User: The target is an ABM domain-containing protein: MIMRIFQVVTRPGKEEEFAEFFHTIAIPLLRRTEGIVEVLPGAARPESPREFSVVMVWRDLASLKAFADEDYTRPHVDPAEEDLVESRLIRHYELVEGGIIRR
The starting binder is a nanobody: DVQLVESGGGLVQAGGSLRLSCAASGFTFSEYDMYWGRQAPGKGREWVSGINDDDGSTAYASSVKGRFTISRDNAKNTLYLQMNNLKPEDTALYYCARVDLVGIAVGGKPIYHWGQGTQVTVSS

Predicted starting complex, target first:
Amino acid sequence: MIMRIFQVVTRPGKEEEFAEFFHTIAIPLLRRTEGIVEVLPGAARPESPREFSVVMVWRDLASLKAFADEDYTRPHVDPAEEDLVESRLIRHYELVEGGIIRR
Amino acid sequence: DVQLVESGGGLVQAGGSLRLSCAASGFTFSEYDMYWGRQAPGKGREWVSGINDDDGSTAYASSVKGRFTISRDNAKNTLYLQMNNLKPEDTALYYCARVDLVGIAVGGKPIYHWGQGTQVTVSS
């Protein structure tokens, strides 16, 4: 399975607007996305108020590509989305399933 | 098959109100998140408001929060935008969209189906 980390740094002054979008639109969309096994959405903390993150576990590469495109390592941005975000980080890892701690 | 037809735009004086409608067809309207966006002359398209299909929760751009209200009527396959206390800077072509996927907060490829738009002009 593939672990994908997506991080956003918002533009200054856009934190509240992005947070509302994140909680109201983005997270619900992930809950119904085919091929996601687990999602850990991270909202900003006081020490980094412009930073949001989503850690995702994908069942397979095909479902990840259906979500993120064939070029899944590069961010794809609609012009309507650019007003909120200063920068993005995308990383992918092979999930080490034997190392998962469930308590 | 996805069709989105906006209406209700027009010329209005500052401080006035307009209600935009978006008639949807060719898909199961109640199963999709819906947006309003706008494009002012010489600018890129910007997000205005969204409403999810799950619990009907809404979100707004900071520039319109408290003045605009998004709503949906799933029985009529119609999305609405009530715009109050309009300002000259609200002058734009207003679009509705069906949202299949977003990029910005979750790292997906953005997939939107936009309508053709309705013009709103706010005079001072």
Where do they meet?

Model: Numbering each chain sequentially, the nanobody covers the target's helical stretch from Glu17 to Arg32, while its CDR3 loop also reaches target Arg4, Phe67 and an acidic loop around Glu81. These structures and the binding effects that follow, however plausible, are computed rather than measured.

User: What does Asp33Phe in the binder's CDR1 do?

Model: Predicted affinity rises sharply, making this candidate the running best. Aspartate forms a salt bridge with target Arg32, whereas phenylalanine rests against Ile25, Pro28, Leu29 and Arg32. Covering this largely hydrophobic patch seems worth more than the charge pair.

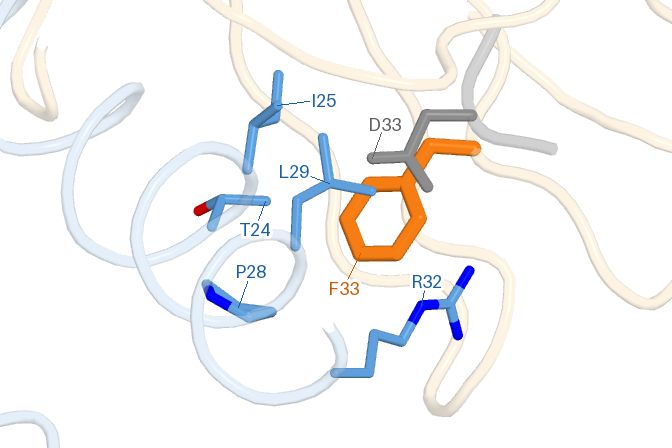
Asp33Phe beside target Ile25, Pro28, Leu29 and Arg32, with the old side chain gray, the new one orange and target residues blue. Throughout, dashed lines are the polar contacts of just the one model drawn; only those that persist from model to model count as bonds in the text.

User: And adding Ile104Arg in CDR3?

Model: It is predicted to improve binding and is carried forward. Arginine gives up isoleucine's contacts with target Phe18, Leu84 and Val85, but stays against Phe21 and Glu81 and pairs with Glu17. Its long stem and positive tip plausibly suit a nonpolar patch rimmed by acids.

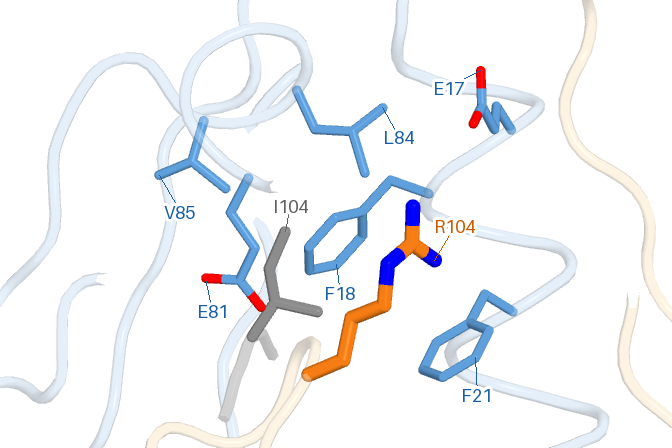
Ile104Arg among target Glu17, Phe18, Phe21 and Glu81.

User: What about Gly108Leu in the same loop?

Model: Predicted affinity falls steeply. Glycine only grazes target Phe67, Ala68 and His76, while leucine presses against Arg4, Trp58, Phe67 and Ala68. Binder Tyr35 loses its contact with target Phe21, so the added packing may come at a cost elsewhere.

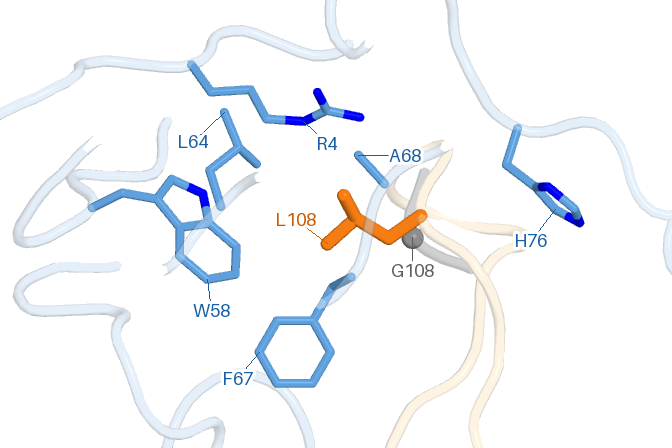
Gly108Leu with target Arg4, Trp58, Phe67 and Ala68.

User: How does Ala59Gln in CDR2 fare?

Model: This candidate is far less likely to bind, by the model. Alanine sits against target Glu20, and glutamine yields no reliable bound structure. There may be too little room for a longer side chain.

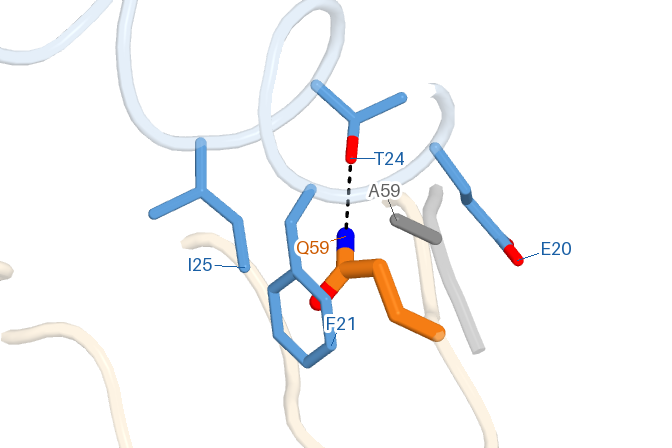
Ala59Gln near target Glu20 and Thr24.

User: What happens with the reversal, Phe33Asp?

Model: It is predicted to be strongly deleterious. Without the ring on target Ile25, Pro28, Leu29 and Arg32, the binder cannot be placed with confidence, which supports the value of hydrophobic cover here.

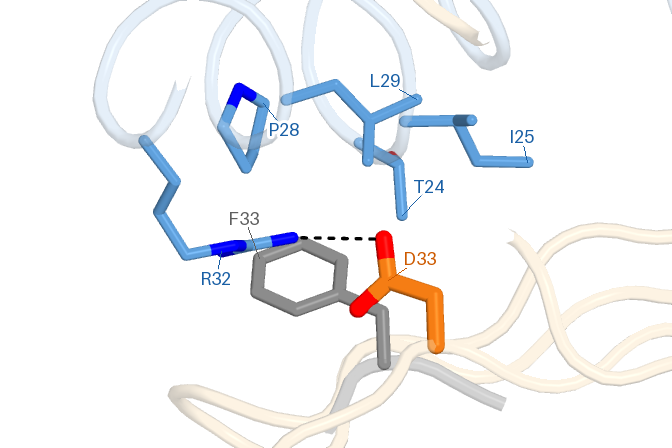
Phe33Asp facing target Ile25, Pro28, Leu29 and Arg32.

User: And Lys109Glu in CDR3?

Model: Predicted affinity drops sharply. Lysine forms a salt bridge with target Asp69, touches His76 and shares a backbone hydrogen bond with Phe67. Glutamate gives no dependable complex, perhaps because Asp69 repels it.

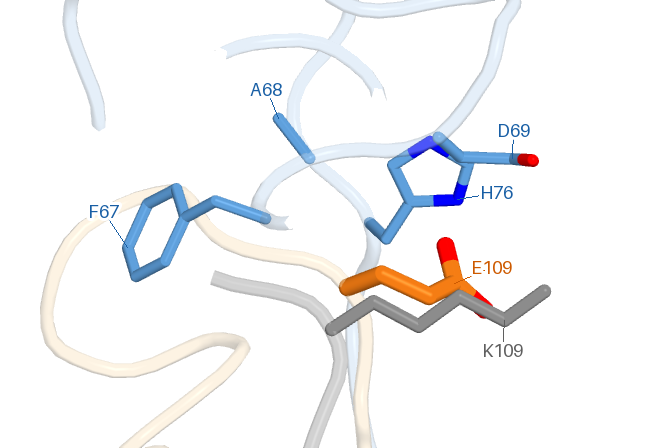
Lys109Glu beside target Phe67, Asp69 and His76.

User: What does Gly108Gln do?

Model: It is predicted to impair binding severely. Glycine lies lightly against target Phe67 and Ala68, but the glutamine candidate's placement is too uncertain for contacts to explain the loss.

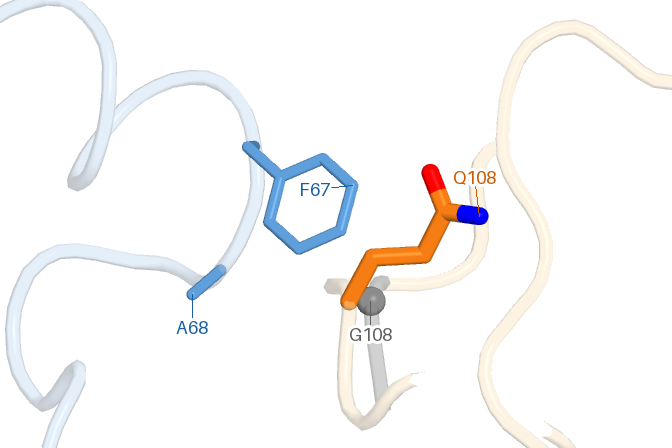
Gly108Gln next to target Phe67 and Ala68.

User: How about Pro110Gln, further along CDR3?

Model: Predicted affinity falls. Proline's contact with target His76 gives way to one with Asp78, and the salt bridges to target Glu17 and Asp69 disappear. Proline's rigid ring may help hold the loop in shape.

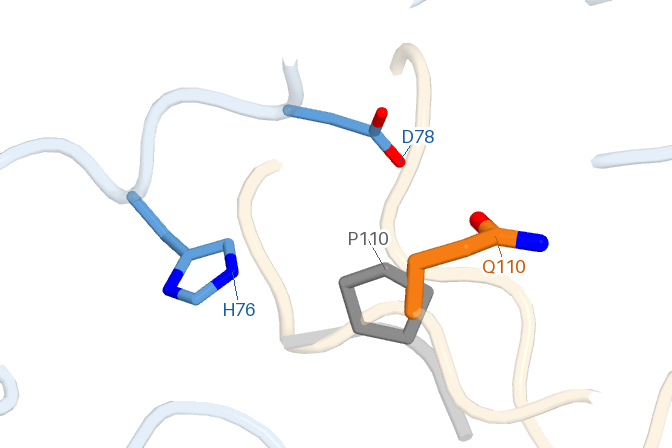
Pro110Gln with target His76 and Asp78.

User: And Gly107Leu, also in CDR3?

Model: By the model, binding becomes much less likely. Glycine's backbone hydrogen-bonds to target Arg4, and no convincing complex emerges with leucine. A side chain probably obstructs that close approach.

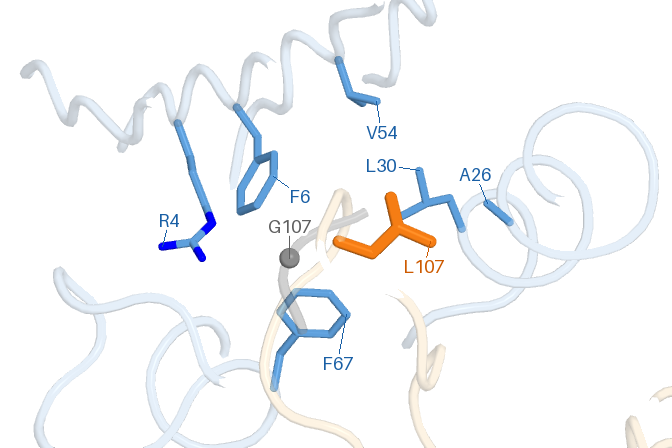
Gly107Leu among target Arg4, Phe6, Leu30 and Phe67.

User: What is the effect of Lys109Tyr?

Model: It is predicted to be highly deleterious, leaving the binding arrangement unresolved. Like glutamate, tyrosine cannot replace lysine's salt bridge with target Asp69, suggesting that a flexible, positive side chain fits this spot.

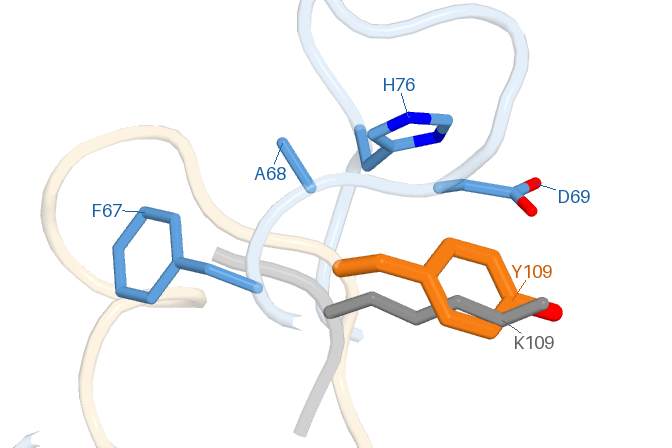
Lys109Tyr near target Phe67, Asp69 and His76.

User: And of Gly107Tyr?

Model: Predicted affinity falls heavily, with no trustworthy bound structure. The ring presumably cannot fit where glycine brings the backbone up to target Arg4.

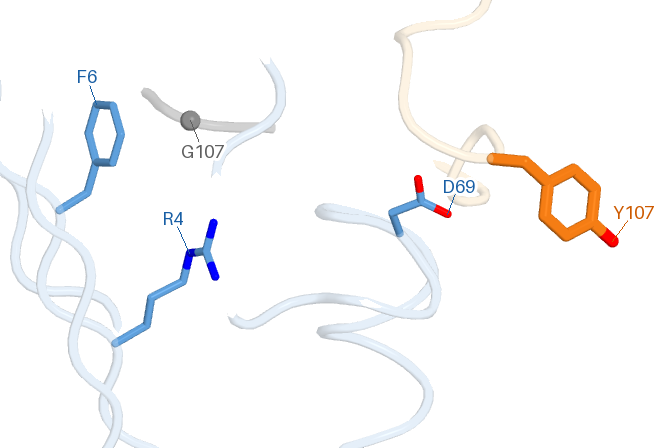
Gly107Tyr laid onto the earlier design's pose, with target Arg4, Phe6 and Asp69.

User: How does Gly108Ser compare with the running best?

Model: It is predicted to impair binding greatly. Serine turns a glancing contact with target Phe67 into a firmer one, but binder Arg104 loses its salt bridge with target Glu17. Since serine is small, altered loop geometry seems a likelier cause than bulk alone.

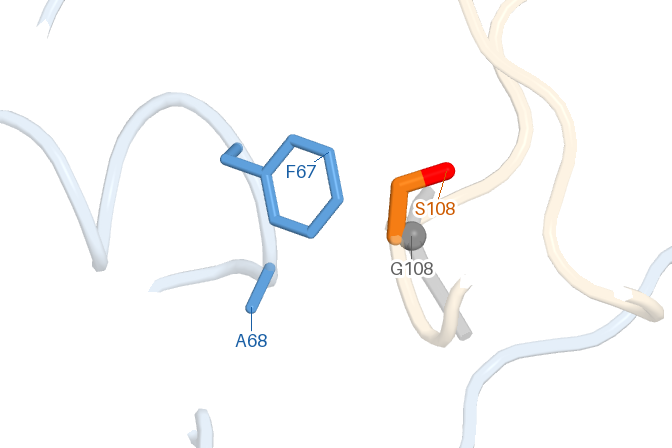
Gly108Ser beside target Phe67 and Ala68.

User: What about Leu101Gln in CDR3?

Model: Predicted affinity rises, and this becomes the running best. Leucine touches target Thr33 and Phe67. Glutamine loses Thr33 but keeps Phe67 and adds a hydrogen bond to its backbone. That bond, which leucine's side chain cannot make, probably explains the gain.

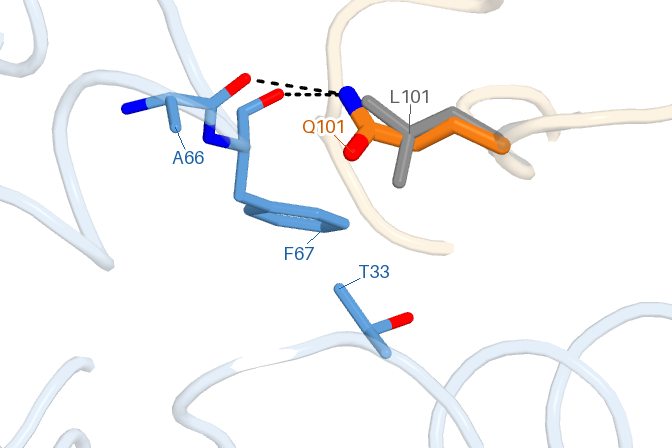
Leu101Gln with target Thr33, Ala66 and Phe67.

User: And nearby Val99Met?

Model: It is predicted to be neutral, so valine stays. The contact moves from target Leu29 to Ile25, while binder Tyr35 loses its hold on target Phe21 and Ile25. With some new framework contacts, the changes appear to cancel out.

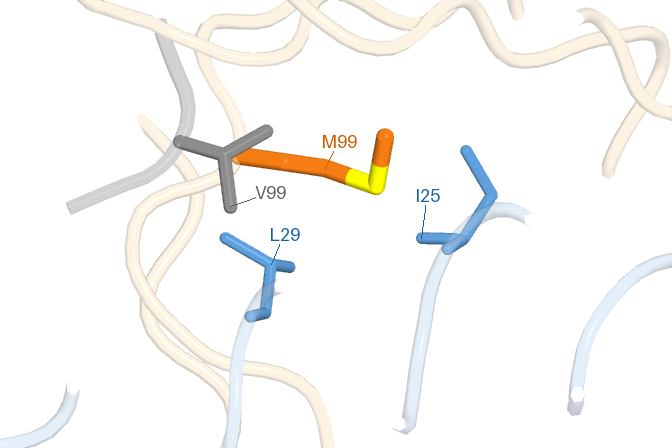
Val99Met facing target Ile25 and Leu29.

User: What does Thr58Ala in CDR2 do?

Model: It is predicted to be beneficial and joins the running best. Both residues only skim target Glu20 and Thr24, so local contacts do not explain why. The effect may be indirect: binder Tyr35 and Trp47 gain hydrogen bonds to target Glu81 and Ala80, respectively, although binder Asn52 loses one to target Thr24.

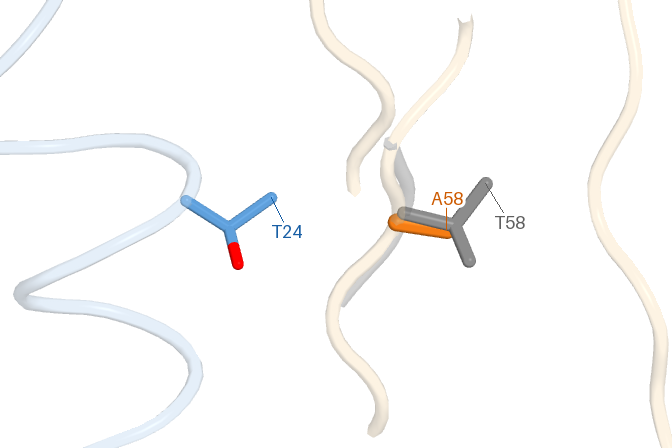
Thr58Ala near target Thr24.

User: What happens with Gly108Leu on this background?

Model: Predicted affinity is about unchanged, and glycine stays. Leucine adds packing against target Trp58 and Phe67, while hydrogen bonds from binder Tyr35, Trp47 and Gln101 are lost. The same mutation carries a heavy predicted cost before Leu101Gln and Thr58Ala, so its effect appears to depend on context.

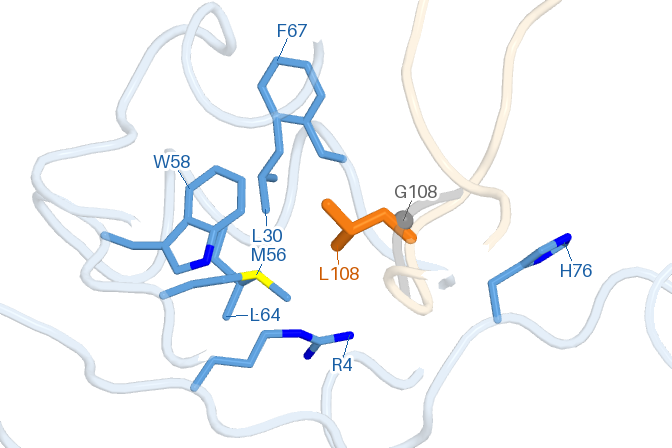
Gly108Leu among target Arg4, Trp58, Phe67 and His76.

User: And Gly107Lys?

Model: The candidate is far less likely to bind, by the model. The backbone bond to target Arg4 disappears, lysine finds no stable partner, and the binder shifts position. As with leucine and tyrosine, the side chain seems to lack room.

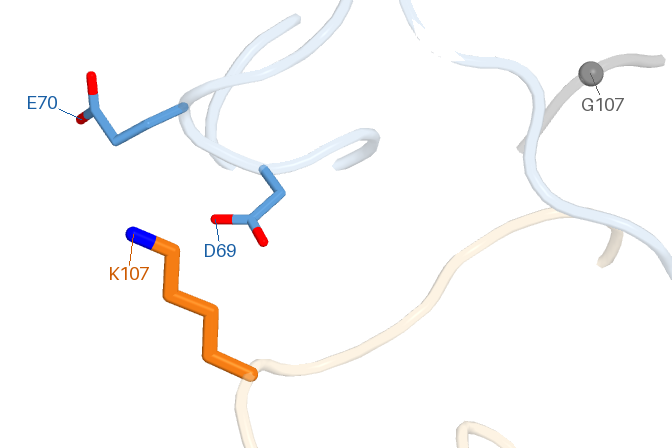
Gly107Lys with the old binder laid onto the new pose, near target Asp69 and Glu70.

User: How does Asp53Thr in CDR2 fare?

Model: Predicted binding hardly changes, so aspartate is kept. Its salt bridge with target Arg32 dwindles to a faint contact with threonine, suggesting that this charge pair contributes little.

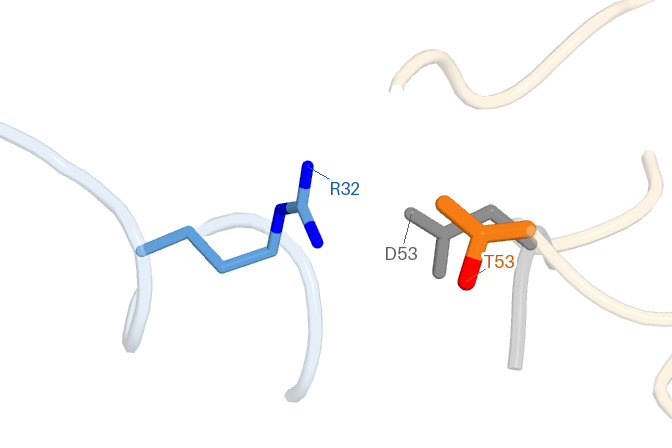
Asp53Thr beside target Arg32.

User: What about Pro110Leu?

Model: It is predicted to impair binding. Proline lies against target His76 and Asp78, whereas leucine keeps only Asp78. Glutamine also loses His76, so that contact, proline's rigidity or both may matter.

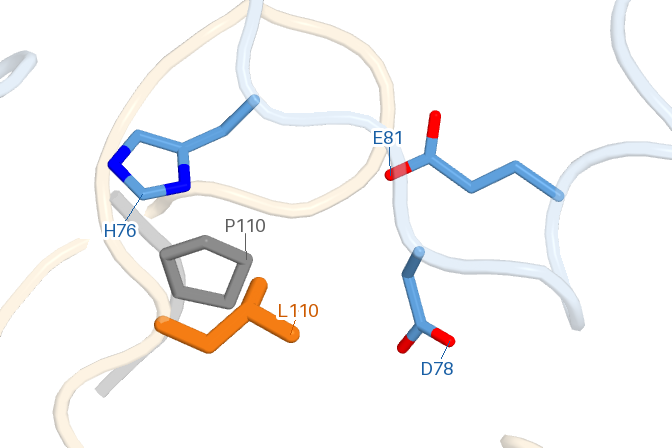
Pro110Leu with target His76, Asp78 and Glu81.

User: Which candidate is best overall?

Model: The one combining Asp33Phe, Thr58Ala, Leu101Gln and Ile104Arg: DVQLVESGGGLVQAGGSLRLSCAASGFTFSEYFMYWGRQAPGKGREWVSGINDDDGSAAYASSVKGRFTISRDNAKNTLYLQMNNLKPEDTALYYCARVDQVGRAVGGKPIYHWGQGTQVTVSS

It is predicted to bind far better than the start, with a confidently modelled interface. Here binder Arg104 pairs with target Asp83 instead of Glu17, and binder Lys109 touches target Asp69 without a salt bridge, so individual charge pairs deserve caution.

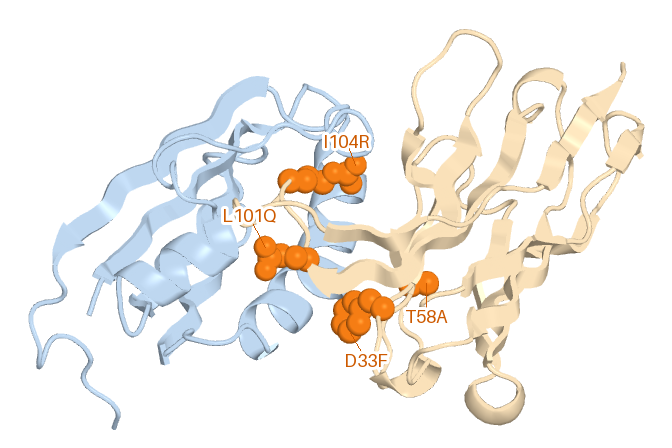
The final complex, with the target pale blue, the binder pale orange and side chains that differ from the start as orange spheres.

User: What does this target want from a binder?

Model: The predictions favor a hydrophobic ring at binder position 33 to cover target Ile25, Pro28 and Leu29. They also favor a long, positive side chain at 104, between target Phe21 and the surrounding acids, and a hydrogen-bonding one at 101 for target Phe67's backbone. Binder Val102, Ala105 and Val106 supply further nonpolar packing, though no candidate varies them.

Elsewhere on the binder, they favor small alanines at 58 and 59, and keeping Gly107, Lys109 and Pro110. Glycine is the safest choice at 108, where leucine is tolerated in only one background. The changes to avoid, by the model, are aspartate at 33, glutamine at 59, a large side chain at 107, and loss of the lysine at 109 or the proline at 110.